Mutating a minibinder against Immunity protein 50

Target, Immunity protein 50: MNVKVADILDENRVVVQVERNEFIAEWDGDKPERNESYAVEMDIDDELIWKTNICFSSENDNVIIQKDKGIKIVAKLDYNSEDNLATLKVYDSIVLIDIEGIKQDISNEWVEINCDSIRVSNINL

Starting binder: FNFEIKSVYDAQVVYREILEAKFSKEELNEIIKELKQQLIEVEKLNDEKLIKKFKLLIKLVERLQ

The predicted pose of the binder on its target:
Amino acid sequence: MNVKVADILDENRVVVQVERNEFIAEWDGDKPERNESYAVEMDIDDELIWKTNICFSSENDNVIIQKDKGIKIVAKLDYNSEDNLATLKVYDSIVLIDIEGIKQDISNEWVEINCDSIRVSNINL
Amino acid sequence: FNFEIKSVYDAQVVYREILEAKFSKEELNEIIKELKQQLIEVEKLNDEKLIKKFKLLIKLVERLQ
């Protein structure tokens, strides 16, 4: 997904802008430049536990936004219980995730994730 | 189709590329074979997160058949 680095906070952390929202992420790889745009992949550091920090959402559009406590992600989940396979579609990115405690198949349904840490990496080097 | 997976991010890129390419069943079989060979080397790295993502990738590609 394409992001703008709105600010550099320290050695490893940046403020990333996607559409109208900003969030703090850890930046993996070569240091970015302020106000530059990058194609990135993302990963969620938090352990995802069904109905604890990931649940169904009534929202039906992608968002990644900084909250007072943590980061909110709204995205589409596809989960197959036979193989315990979960993919999350966040804008045009596909994130491979592992979810604990989920026992039903989910096909392209909107979920909300509340997490403390997101990593991003510029893969176009 | 040529790929090398060194990070959790590479696994996600490779999956997206496989989805977009619309490979045949025979081509997917060859890709799965190559992924399984690379997993043997990745398991030596003792990076549990990367190993888990790599295994997820293989299962996802197997489902495309």

All structures and binding outcomes here are computed predictions, not laboratory measurements.

1. Problem: In which direction does the binder mutation L60I shift predicted affinity? Solution: Downward, so the starting design stays. On the binder's third helix, L60 rests against target L85, T87 and L96. Isoleucine keeps only L85, and binder K59 loses its own contact with that residue. Branching close to the backbone probably fits this largely nonpolar patch less well.

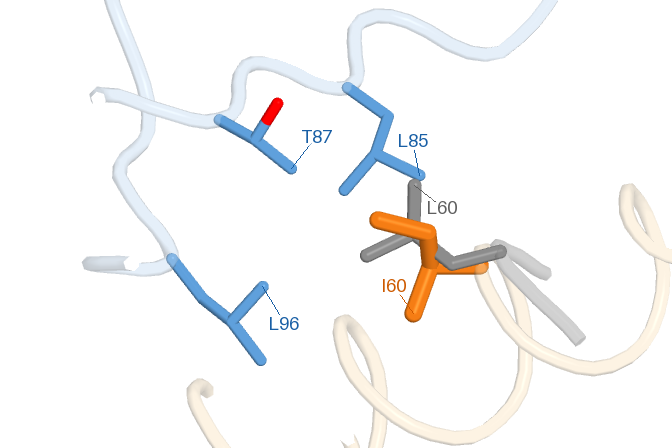
L60I near target L85, T87 and L96, with the old side chain gray, the new one orange and target residues blue. Only one of the repeated predictions is pictured each time, with dashes for its possible hydrogen bonds; the text counts only contacts that most of the models share.

2. Problem: True or false: relative to the starting design, K59V favors predicted binding. Solution: False; it disfavors it, and K59 is kept. In helix 3, the lysine lies against target L85, while valine touches both L85 and D83. Removing a positive charge near an acid may hurt, but the contacts give no clear explanation.

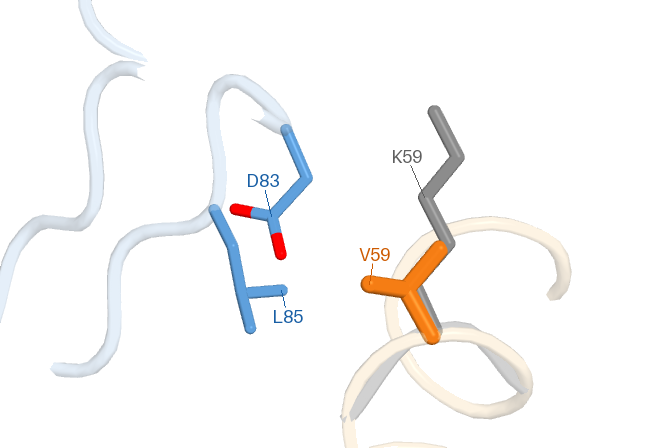
K59V beside target D83 and L85.

3. Problem: Does R63K affect modelled binding? Solution: It seems to: binding improves, and this mutant becomes the best design so far. The helix 3 arginine leans on target N80 and L85. Lysine keeps L85 and exchanges the N80 contact for a salt bridge with target D83, a charge pairing that plausibly explains the gain.

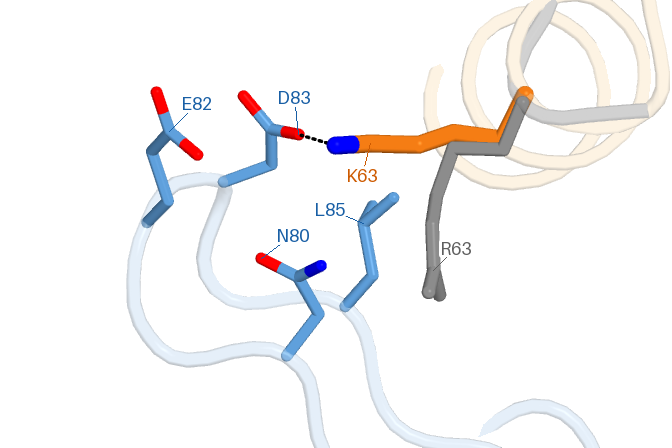
R63K with target N80, E82, D83 and L85.

4. Problem: Rank Q12E against the best design so far: which is predicted to bind more strongly? Solution: The existing design, so Q12 stays. From helix 1, glutamine hydrogen bonds to the backbone of target M42 and L96. Glutamate retains the L96 bond but loses the one to M42, and brings a negative charge near target E41 and D43. The site probably prefers a neutral amide, which can donate hydrogen bonds as well as accept them.

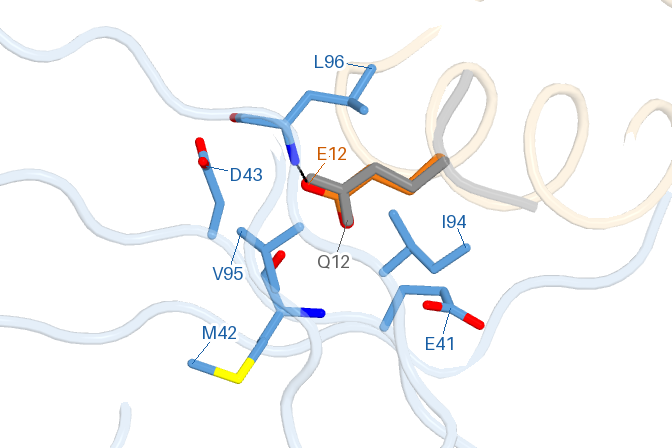
Q12E among target E41, M42, D43 and L96.

5. Problem: Briefly, what does K53W do to predicted binding? Solution: It impairs it greatly and is discarded. In helix 3, K53 forms a salt bridge with target D43 and a hydrogen bond to the backbone of target L96. The mutant cannot be placed reliably on the target, so its contacts are unknown. Lost charge and added bulk are both plausible causes.

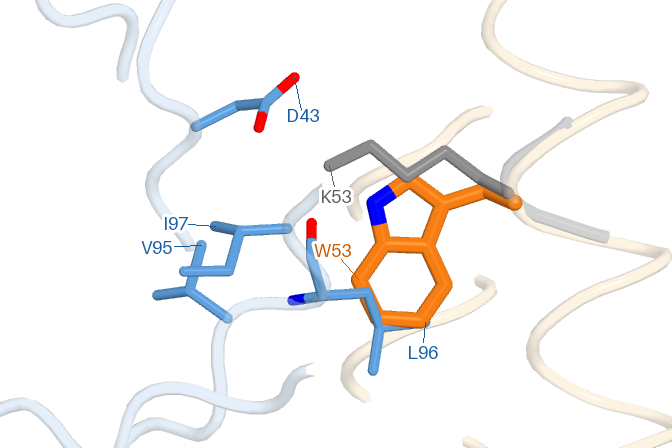
K53W laid onto the earlier design's pose, with target D43, V95, L96 and I97.

6. Problem: Does combining Y9N, A11V and V13A give the target a stronger predicted partner? Solution: No, a far weaker one, and all three helix 1 mutations are dropped. Binder Y9 hydrogen bonds to target D28 and spreads over E41, M42, V120 and S121. Asparagine bonds to target S121 and the E41 backbone but loses D28 and V120. Binder position 11 only grazes target L96 either way, while A13 keeps target E41 and adds L125. Losing the ring is a likely cause, though this mutant does not isolate it.

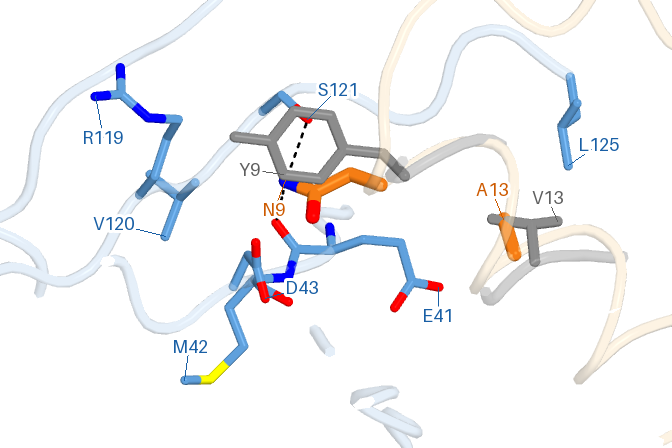
Y9N and V13A with target E41, M42, V120, S121 and L125.

7. Problem: Which way is Y15R expected to move affinity? Solution: Downward, so Y15 remains. This helix 1 tyrosine sits against target I94. Arginine instead bonds to the I94 backbone and forms a salt bridge with target E41. The binder shifts, and its Y9 gains other contacts but gives up the hydrogen bond to target D28 and the packing against E41 and M42. The rearrangement apparently costs more than the new bonds return.

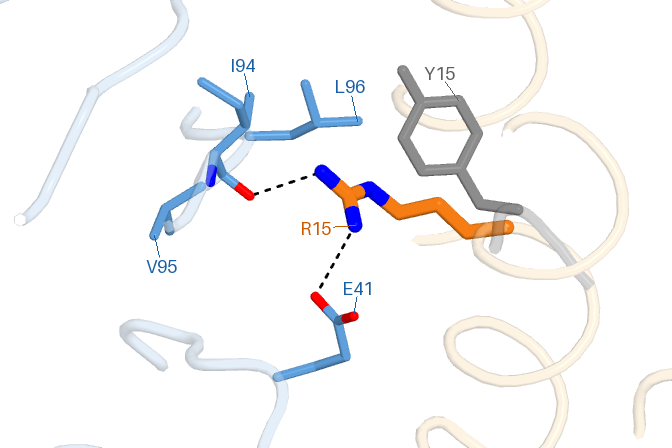
Y15R with target E41, I94, V95 and L96, the old binder laid onto the new pose.

8. Problem: True or false: L56M favors computed binding relative to the best design so far. Solution: True, and it is carried forward with R63K. In helix 3, leucine touches target L85 and L96. Methionine keeps both and reaches I97, while binder Q12 picks up target I94. A longer, flexible nonpolar chain may settle better into this hydrophobic surface.

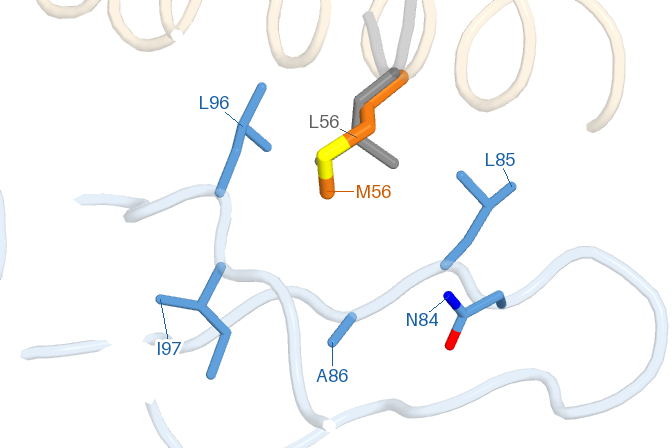
L56M against target L85, L96 and I97.

9. Problem: Does R16E alter predicted binding? Solution: It doesn't appear to, and R16 is retained. The helix 1 arginine pairs with target E41 and touches I94. Glutamate turns that pairing into a meeting of like charges, but still touches I94 and hydrogen bonds to its backbone. Binder Q12 also gains a bond to target E41, so gains may offset losses.

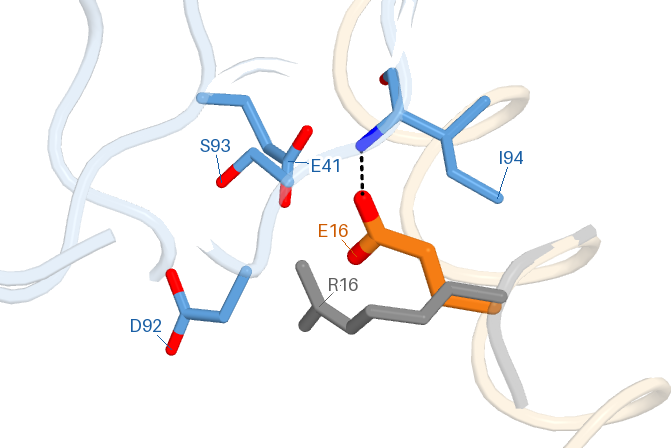
R16E near target E41, D92, S93 and I94.

10. Problem: Which binds more strongly in the model, the mutant with A11V, Q12N and V13T or the best design so far? Solution: The mutant appears stronger, and all three mutations are kept. Binder V11 brushes target L96. Binder N12 preserves the backbone bonds to target M42 and L96, although it no longer packs against L96. Binder T13 adds a hydrogen bond to target E41 and contact with L125. Elsewhere, binder K49 trades its salt bridge with target D45 for a bond to the I44 backbone, and binder M56 loses target I97. The threonine hydroxyl may help, but no single mutation can be credited.

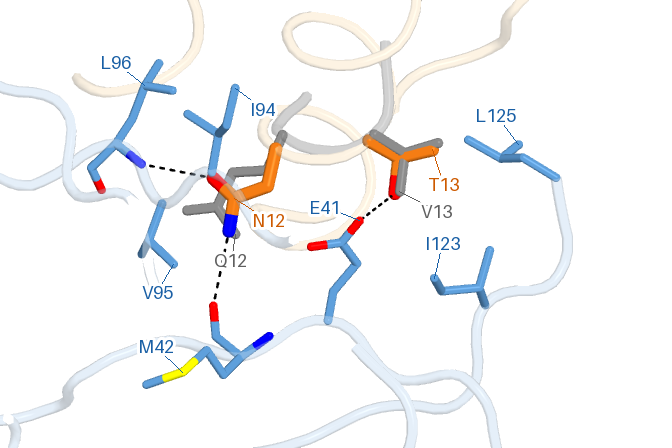
Q12N and V13T with target E41, M42, L96 and L125.

11. Problem: In short, how does V11F affect expected binding? Solution: It impairs it severely, so V11 stays. Both residues merely skim target L96 from helix 1. Binder K49 loses its bond to target I44 and binder M56 regains target I97, but these small changes do not explain so large a drop.

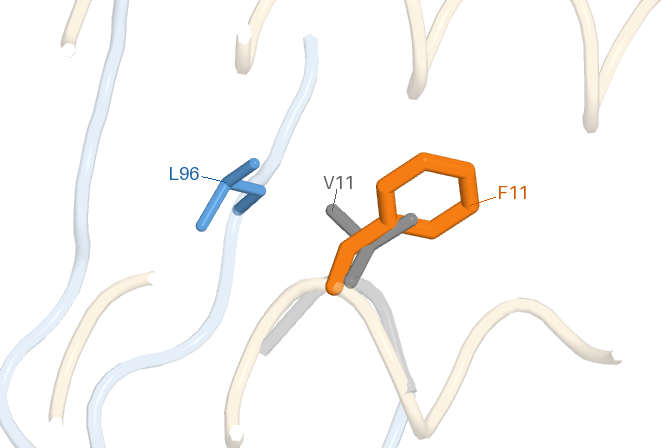
V11F beside target L96.

12. Problem: Is M56L predicted to give the target a stronger partner than the best design so far? Solution: No, a weaker one, and M56 remains. Methionine spans target L85 and L96, whereas the restored leucine now touches only L85. Methionine is thus favored in two backgrounds. Here it has no contact with target I97, suggesting that its overall fit matters more than that one neighbor.

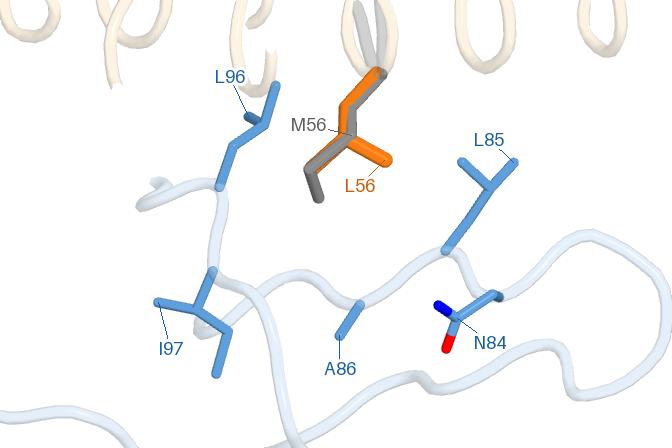
M56L with target L85, L96 and I97.

13. Problem: In which direction do Y9G, R16E and N46G together shift computed affinity? Solution: Sharply downward, and none is adopted. Binder G9 makes a backbone hydrogen bond to target D43 but loses the tyrosine's whole footprint. Binder E16 again sits near the like charge of target E41, and binder loop position 46 has no lasting contact before or after. Binder K49 also loses its links to target D43 and I44. Since R16E alone is neutral in an earlier background, suspicion falls on the glycines, especially the one replacing the ring.

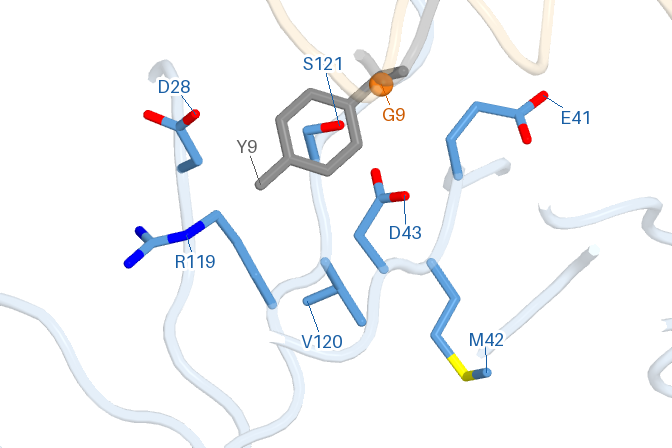
Y9G with target D28, E41, M42, D43 and S121.

14. Problem: True or false: F3T, Y9A and L60V together favor modelled binding. Solution: False; they strongly disfavor it and are set aside. Binder loop position 3 makes no stable contact in either form. Binder A9 scarcely reaches target E41 and S121, and binder V60 holds target L85 and L96 but loses T87. Alanine suits a helix, so lost packing seems likelier than a disturbed first helix, although the mutations' shares cannot be separated.

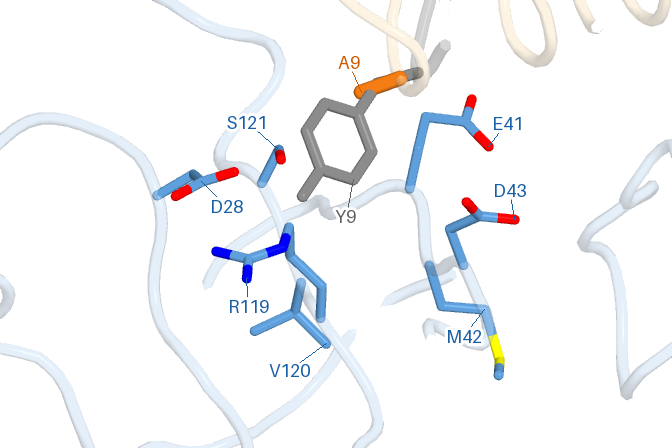
Y9A with target D28, E41, M42 and S121.

15. Problem: Do Y9E, V11L and N12Q together change predicted binding? Solution: They seem to: binding weakens greatly, and the mutant is dropped. Binder E9 still touches target E41 and S121, but loses the D28 hydrogen bond and places a negative charge near D28 and D43. Binder L11 remains marginal to the interface, Q12 keeps the backbone bonds, and M56 loses target L96. Repulsion and the missing ring may both contribute.

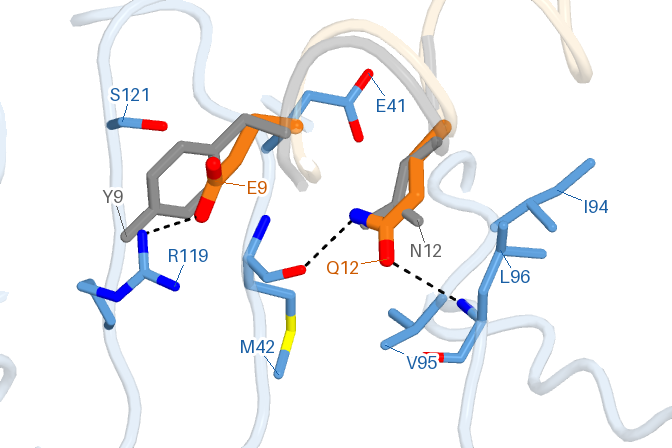
Y9E and N12Q with target E41, M42, L96 and S121.

16. Problem: Rank the mutant with Y9K, T13A and E20A against the best design so far: which has the higher expected affinity? Solution: The existing design, by a wide margin, so it stands. Binder K9 touches target S121 and bonds to the N122 backbone but loses the tyrosine's other contacts. Binder A13 forfeits the hydrogen bond to target E41, while position 20, further along helix 1, has no persistent contact either way. In this combination, a positive charge seems no substitute for the ring.

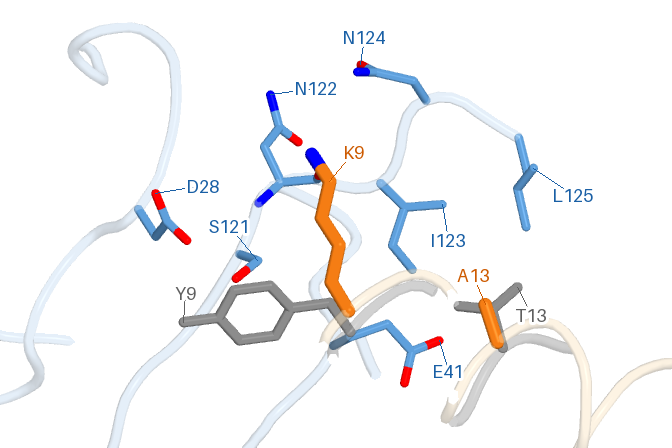
Y9K and T13A with target D28, E41, S121, N122 and L125.

The best design overall is mutant 10, which carries A11V, Q12N, V13T, L56M and R63K. It is predicted to bind far better than the start, with a confidently modelled interface.

Final binder: FNFEIKSVYDVNTVYREILEAKFSKEELNEIIKELKQQLIEVEKLNDEKLIKKFKMLIKLVEKLQ

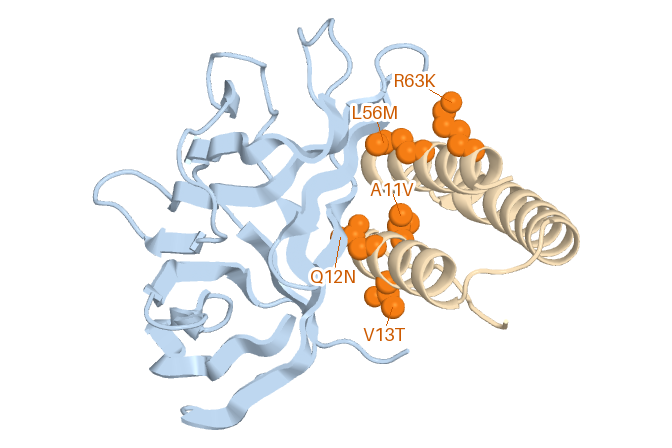
The final complex, with the target pale blue, the binder pale orange and side chains that differ from the start as orange spheres.

On binder helix 1, the predictions favor Y9, which bonds to target D28 and covers the strands around M42 and S121. Every mutant lacking it fares far worse, though each carries other mutations too. They also favor a neutral amide at 12 for the target M42 and L96 backbone, tyrosine at 15 against target I94 and, as part of a combined change, threonine at 13 for target E41.

On binder helix 3, they favor M56 and L60 over the target's L85 and L96 patch, with K59 alongside. Binder lysines meet the surrounding acids: K49 and K53 pair with target D43, K52 with target D98, and K63 with target D83, though K49 and K52 are untested.

The predictions argue against glutamate at binder position 12, arginine at 15, phenylalanine at 11, tryptophan at 53 and beta-branched residues at 59 or 60. Not every salt bridge appears essential, since position 16 tolerates a charge reversal.